Mutating a nanobody against a cupin domain protein

The target was a cupin type-2 domain-containing protein: MDIVRAGSHPAMKGPTDWFTGSVKVEMLFNAIDKERVQGANVTFEPGARTAWHTHPLGQTLIVISGLGRVQRWGGPIEEIRPGDVVWFAPGEKHWHGAAPDQAMTHTAIQEVLNGTTVEWMEQVSDAQYGA

The starting binder was this nanobody, numbered sequentially along its chain: QVQLVESGGGVVQPGRSLRLSCAASGSIDNIFFIGWYRQAPGKQRELVASIFIPLRAINYADSVKGRFTISRDNSKNTMYLQMNSLKPEDTAVYYCYAEGPDPDSDDWRDVIEYWGQGTQVTVSS

This is the structural model for those sequences.
Amino acid sequence: MDIVRAGSHPAMKGPTDWFTGSVKVEMLFNAIDKERVQGANVTFEPGARTAWHTHPLGQTLIVISGLGRVQRWGGPIEEIRPGDVVWFAPGEKHWHGAAPDQAMTHTAIQEVLNGTTVEWMEQVSDAQYGA
Amino acid sequence: QVQLVESGGGVVQPGRSLRLSCAASGSIDNIFFIGWYRQAPGKQRELVASIFIPLRAINYADSVKGRFTISRDNSKNTMYLQMNSLKPEDTAVYYCYAEGPDPDSDDWRDVIEYWGQGTQVTVSS
């Protein structure tokens, strides 16, 4: 049994190639050897968001704090709040991030397939974001 | 504190392959983003391939998808770019690139970029 205490996770800045605005990534656990599941806490500053992307084995978000936005390709923007759980199906093109005036933190859980967890696509424009 | 040294560039005919290497030294344990950029004469430097290490997120520019493969060998602190089916449009100086936290800052927003010196790749018929 190993306990990693809250607040002890190294914080890393999300690369500007895959994120708009300032995004903090804190790994909670990562797949090693036989493990396939990884989890991270991701904090979006107001207006910050991912690029459009897919996950080969899907992605689960669990909202911890703040006010978030999500959208699947071809669907409406949906707001998400603490305690909400979002499931994105394998291959479903989507984005997620914070509301324009409020930060958001969620846990992201996804599986590794053939050494990768995500395929990044184009950035989400301000028009698409709905600012 | 991080030094990046590229090797493996050269002159090749179209359709051939090259493998670029980038050896890293120094304080590399906290590097979280690595990649390859290229700059053709008269053009802006563009991202070719990258890895965001914590998420195992690999990306390729559209122009190289299916032909180029980025990889790394942690035991040698070396990153590779396998370039197959080379085209004249791939002619450029290729730069190894890395990002990590600023060791002199407690702010996660502060990052340090590291660049190699570049290696020339020329594809000519």

Every structure and binding effect described here was computed, and none was measured.

1. Applied to the starting binder, proline 54 to leucine with tryptophan 108 to asparagine was predicted to be severely detrimental to binding. Pro54, in CDR2, had rested against target Met12 and Met27, with its backbone hydrogen-bonded to target Asn30. Trp108, in CDR3, had spread across target Ala11, Lys13, Ser22, Val23 and Lys24. The mutant could not be placed reliably on the target. Losing a rigid proline and a broad aromatic surface together may have been too much, though their shares could not be separated.

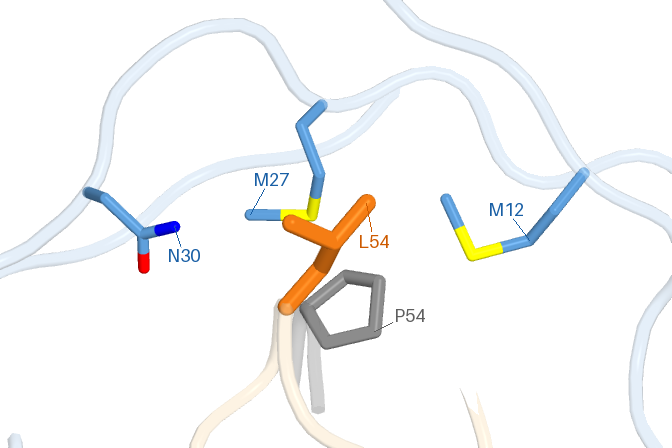
Proline 54 to leucine near target Met12, Met27 and Asn30, with the old side chain gray, the new one orange and target residues blue. In every panel, a dashed line is a polar contact in that particular model; the text goes by what most predictions agree on, which may be fewer bonds.

2. With phenylalanine 33 to methionine and leucine 55 to valine, predicted engagement of the target persisted essentially unchanged. In CDR1, Met33 reached target Asp17 and Trp18 as well as Pro15, the partner of Phe33. In CDR2, the shorter Val55 kept the backbone hydrogen bond to target Thr117 but lost touch with Met27, while framework Leu47 left target Asp17. Gains and losses may have cancelled, and the starting binder remained the best design so far.

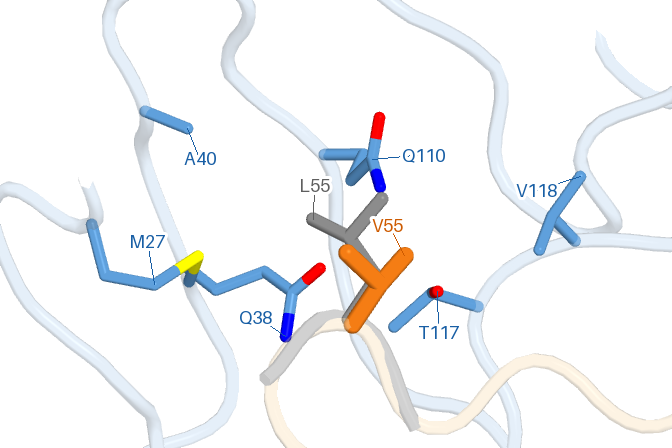
Leucine 55 to valine, shown with target Met27, Gln38, Thr117 and Val118.

3. Looked at proline 54 to tyrosine with isoleucine 58 to threonine. The predicted call was reduced binding. Tyr54 preserved the proline's contacts with target Met12, Met27 and Asn30, and binder Phe52 also reached Met12. Position 58 stayed marginal, grazing target Trp18 instead of Thr116 and Val118. The contacts did not explain the decline, but proline restricts backbone rotation and may have been helping to shape CDR2.

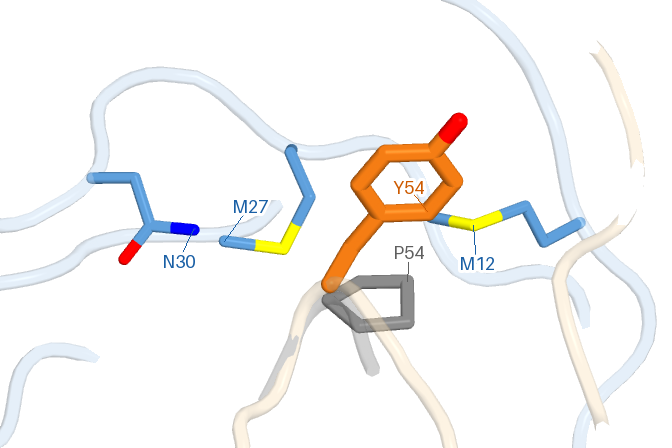
Proline 54 to tyrosine beside target Met12, Met27 and Asn30.

4. The mutant with proline 54 to lysine and isoleucine 58 to proline was expected to bind less avidly than the best design so far. Lys54 also kept the original partners, Pro58 only brushed target Thr116, and binder Phe52 again met target Met12. A role for Pro54 in loop shape would fit all its replacements, although each came with a second mutation that could have been responsible.

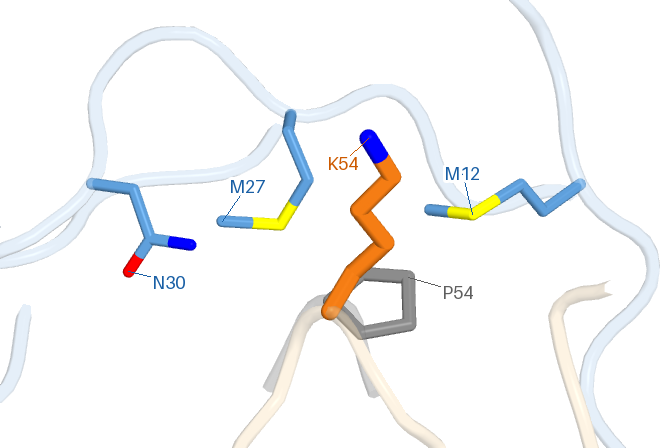
Proline 54 to lysine beside target Met12, Met27 and Asn30.

5. Checked phenylalanine 52 to aspartate in silico; it looked like a binder upgrade. This CDR2 phenylalanine had lain against target Pro15 and Val25, whereas Asp52 formed hydrogen bonds with target Trp18 and Trp120, whose indole NH groups are natural partners for a carboxylate. Nearby, binder Phe32 reached target Pro15, Phe33 reached Asp17, and Arg56 gained a main-chain hydrogen bond with Thr117. Binder Leu55 and Arg56 stopped leaning on target Met27 and Ala31, respectively. A smaller, polar residue probably let the loops settle differently, and this mutant became the best design so far.

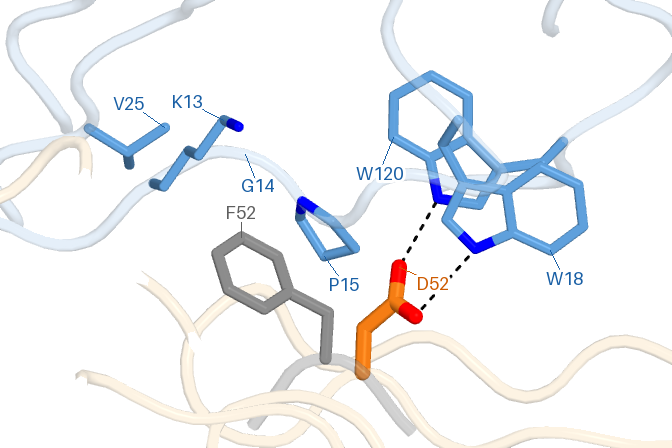
Phenylalanine 52 to aspartate among target Pro15, Trp18, Val25 and Trp120.

6. Applied to the Asp52 binder, phenylalanine 33 to tyrosine was predicted to be beneficial for binding. The ring still lay against target Pro15, Asp17 and Trp18, and the tyrosine added hydrogen bonds to Asp17 and Trp18. Its hydroxyl apparently satisfied the polar groups of this loop without sacrificing the ring's fit. That seemed to outweigh the loss of binder Phe32's contact with target Pro15 and of hydrogen bonds from Asp52 to target Trp18 and from Asn59 to the target Trp120 backbone. Tyr33 was carried forward with Asp52.

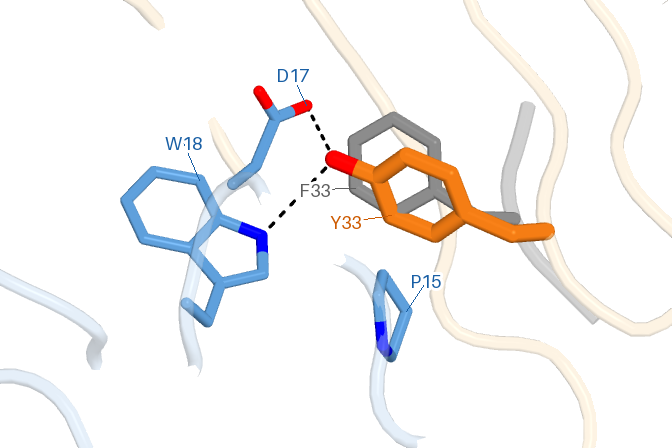
Phenylalanine 33 to tyrosine against target Pro15, Asp17 and Trp18.

7. Engagement of the target by the phenylalanine 32 to tyrosine mutant was computed to stay about the same. Phe32, in CDR1, had touched target Met12 and Lys13, while Tyr32 touched only Met12. The added hydroxyl found no partner in this model, which may be why it brought no benefit. The best design so far kept Phe32.

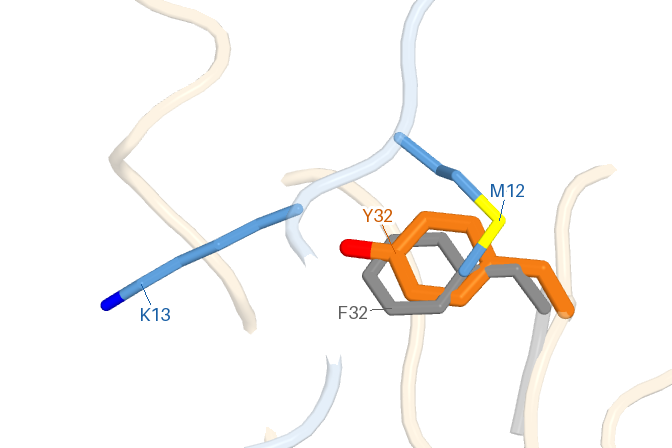
Phenylalanine 32 to tyrosine next to target Met12 and Lys13.

8. Looked at tryptophan 108 to tyrosine, and the prediction was weaker binding. Tyr108 still met target Lys13, Val23 and Lys24 but no longer reached Ser22. Elsewhere, binder Asn59 gained contact with target Trp120, and the Arg56 backbone lost a hydrogen bond to target Thr116. The larger indole probably covered this strand and the nonpolar stems of the lysines more fully, so Trp108 stayed.

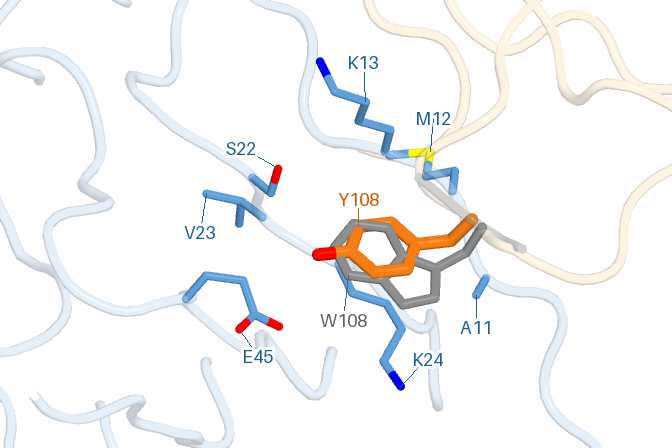
Tryptophan 108 to tyrosine, shown with target Lys13, Ser22, Val23 and Lys24.

9. The aspartate 52 to tyrosine mutant was expected to bind less avidly than the best design so far. Tyr52 gave up the hydrogen bond to target Trp120, bonded to the Lys13 backbone, and touched Lys13, Gly14, Pro15, Trp18 and Val25. Binder Ser50 and Asn59 gained hydrogen bonds to target Asp17, and Ala57 met target Trp18. However, binder Tyr33 lost its hold on Trp18, and framework Tyr37 lost its hydrogen bond to Asp17. As perhaps with the original phenylalanine, a bulky ring here seemed to keep its neighbors from their better positions. Asp52 was retained.

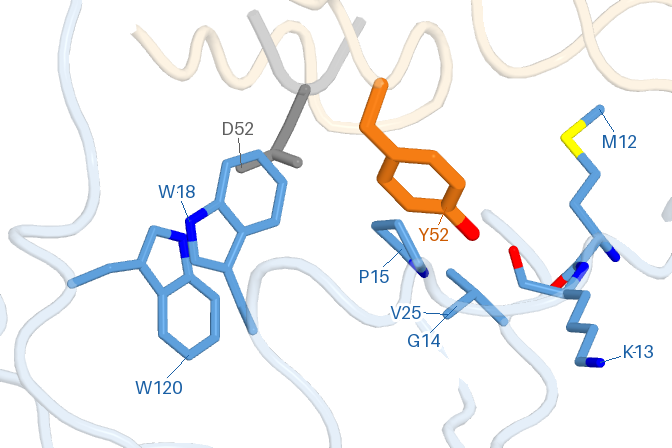
Aspartate 52 to tyrosine among target Lys13, Gly14, Pro15, Trp18, Val25 and Trp120.

10. Checked tyrosine 33 to isoleucine in silico; it looked like a major binder downgrade. Ile33 touched only target Pro15, losing both the close fit and the hydrogen bonds with Asp17 and Trp18. At target Thr116, binder Ile58 gained a contact and Arg56 lost a backbone hydrogen bond. Methionine and phenylalanine had each been able to reach Asp17 and Trp18, so the short, branched isoleucine probably lacked reach as well as a hydroxyl.

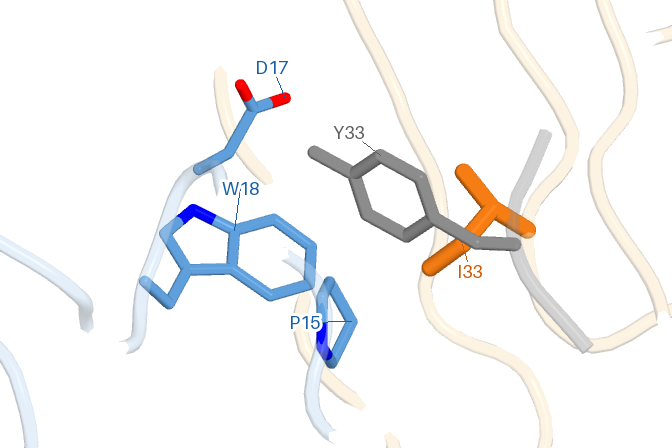
Tyrosine 33 to isoleucine against target Pro15, Asp17 and Trp18.

11. Applied together, arginine 56 to tryptophan and arginine 109 to asparagine were predicted to be strongly detrimental to binding. Arg56, in CDR2, had hydrogen-bonded to the backbone of target Ala31, while its own backbone bonded to Thr116 and Thr117. Arg109, in CDR3, had formed a salt bridge with target Glu45. No dependable binding arrangement emerged for the mutant. Either a bulky ring at 56 or the lost charge pair at 109 could have been the cause, and neither mutation was kept.

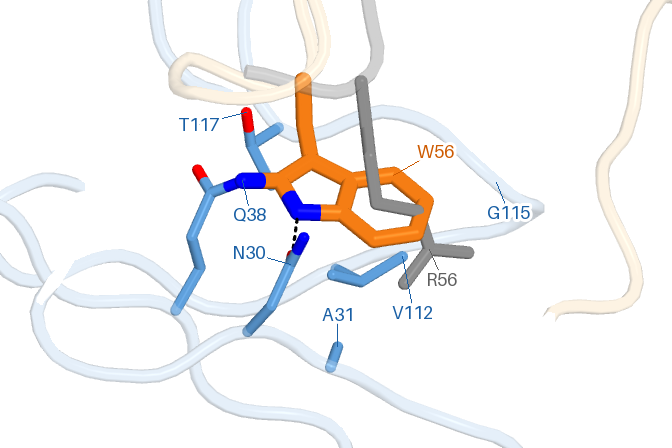
Arginine 56 to tryptophan, shown with target Ala31, Val112 and Thr117.

12. With alanine 57 to histidine, modelled engagement of the target waned sharply. Ala57, in CDR2, had only skimmed target Thr116, Val118 and Trp120. His57 pressed against Val118 and bonded to its backbone, while binder Leu55 and Arg56 picked up target Met27 and Asn30, respectively. But hydrogen bonds disappeared between Asp52 and target Trp120, the Pro54 backbone and target Gln38, and the Leu55 backbone and target Thr117. Binder Asp62 also came close to the like-charged target Glu119. The larger side chain probably pushed CDR2 out of register, so Ala57 stayed.

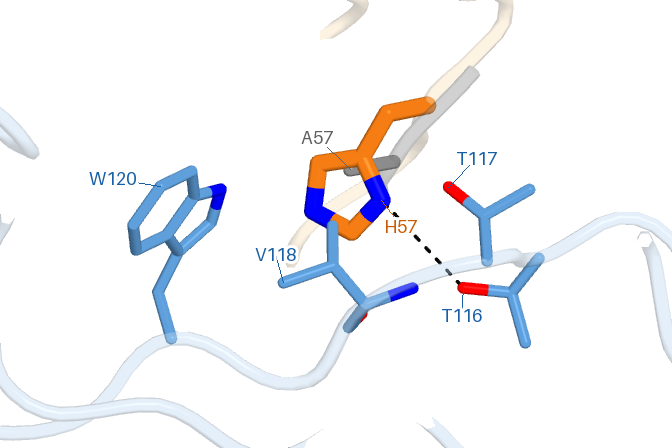
Alanine 57 to histidine beside target Thr116, Thr117, Val118 and Trp120.

13. Looked at alanine 57 to histidine with tryptophan 108 to glutamate. The predicted call was greatly reduced binding. No trustworthy complex was obtained, so the new contacts were unknown. Glu108 removed the ring that had covered target Lys13, Ser22, Val23 and Lys24, and the nearby positive charges did not rescue the mutant. Because His57 had been very damaging alone, the glutamate's own cost could not be judged.

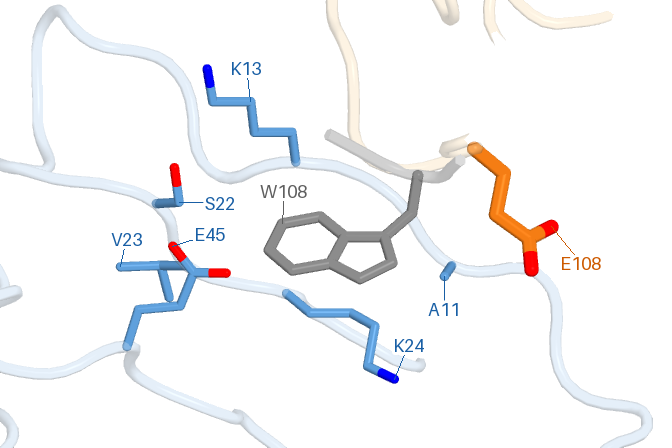
Tryptophan 108 to glutamate, laid onto the earlier design's pose, with target Lys13, Ser22, Val23 and Lys24.

14. The leucine 55 to valine mutant was expected to bind less avidly than the best design so far. Val55 kept the backbone hydrogen bonds to target Gln38 and Thr117 but lost the leucine's contact with Met12. The binder Pro54 backbone also released Gln38, although Asn59 gained contact and a hydrogen bond with target Trp120. Valine was probably too short for this spot. Its neutral showing in mutant 2 had come in a different background, where Met33 may have compensated.

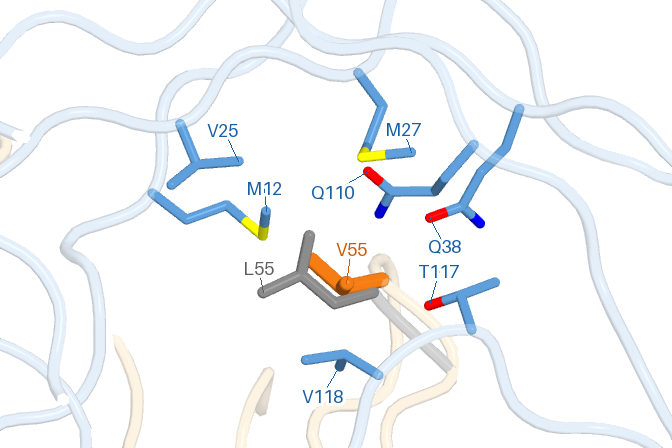
Leucine 55 to valine, shown with target Met12, Gln38, Thr117 and Val118.

15. Checked phenylalanine 32 to tyrosine with arginine 56 to lysine in silico; the pair looked like a binder upgrade. Tyr32 stayed against target Met12 and this time hydrogen-bonded to the Lys13 backbone. Lys56 kept the bond to the target Ala31 backbone and the main-chain pairing with Thr117, and it nestled against Ala31, though the bond to Thr116 went. Binder Leu55 gained target Val118 and Trp108 regained target Ala11, while Asp52 lost its bond to target Trp120. Since Tyr32 alone had been neutral, the gain probably came from the slimmer lysine or from the combination. Both mutations joined the best design so far.

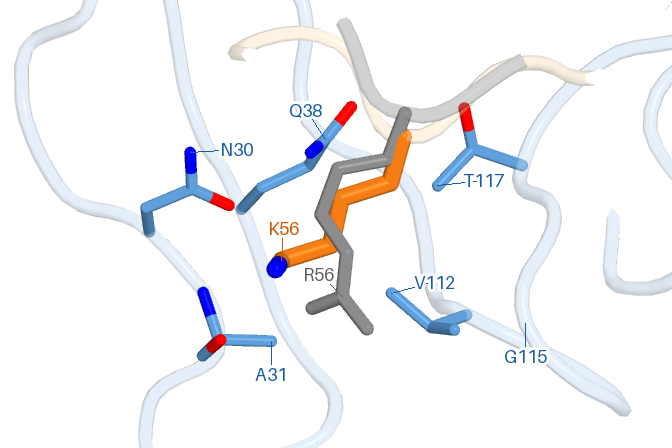
Arginine 56 to lysine, shown with target Ala31, Val112 and Thr117.

16. Applied to this binder, leucine 55 to methionine with isoleucine 58 to asparagine was predicted to be neutral for binding. Met55 reproduced the leucine's contact with target Val118 and its backbone hydrogen bonds to Gln38 and Thr117, suggesting that another long, nonpolar side chain could serve. Asn58 lost the backbone hydrogen bond to target Thr116 and remained only loosely near it, at no evident net cost. Neither mutation was carried forward.

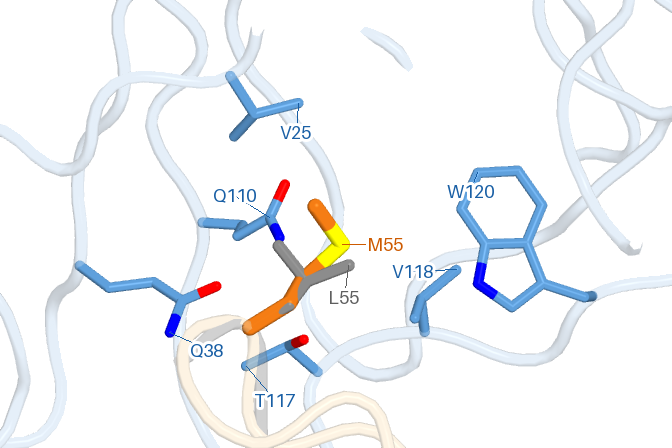
Leucine 55 to methionine, shown with target Gln38, Thr117 and Val118.

The best design overall was mutant 15, carrying Tyr32, Tyr33, Asp52 and Lys56, and it was predicted to bind far better than the start, with a confidently modelled interface: QVQLVESGGGVVQPGRSLRLSCAASGSIDNIYYIGWYRQAPGKQRELVASIDIPLKAINYADSVKGRFTISRDNSKNTMYLQMNSLKPEDTAVYYCYAEGPDPDSDDWRDVIEYWGQGTQVTVSS

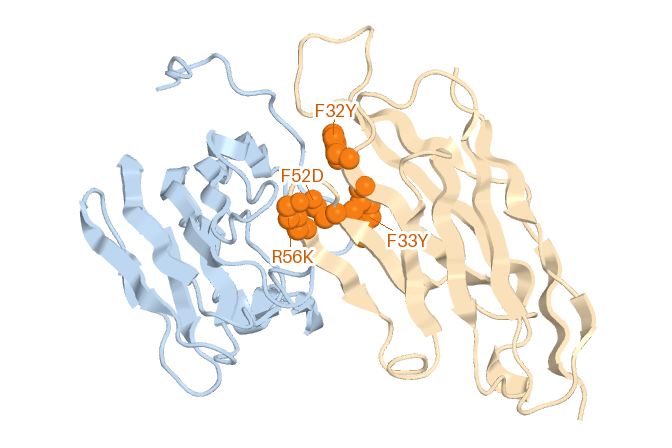
The final complex, with the target pale blue, the binder pale orange and the side chains that differ from the start as orange spheres.

The predictions favored a binder that held the target's Pro15, Asp17 and Trp18 loop with tyrosine at 33, supported by framework Tyr37 and Leu47 and by Asn59. They favored aspartate over an aromatic ring at 52, perhaps mainly for its size, since its hydrogen bonds did not survive into the final model. CDR2 did best with a small residue at 57, a long nonpolar one at 55 and, on evidence from paired mutations only, proline at 54. These plausibly kept its backbone bonded to target Asn30, Gln38, Thr116 and Thr117. Lysine at 56, by target Ala31, was favored together with tyrosine at 32, by target Met12 and Lys13. In CDR3, tryptophan at 108 covered target Lys13 and Ser22 through Lys24, while Arg109, never mutated alone, paired with target Glu45. Framework Lys65 added a salt bridge to target Glu119.

The predictions argued against shortening the side chains at 33 or 55, shrinking Trp108, and adding bulk at 52 or 57, where new local contacts came at the expense of the neighbors' hydrogen bonds.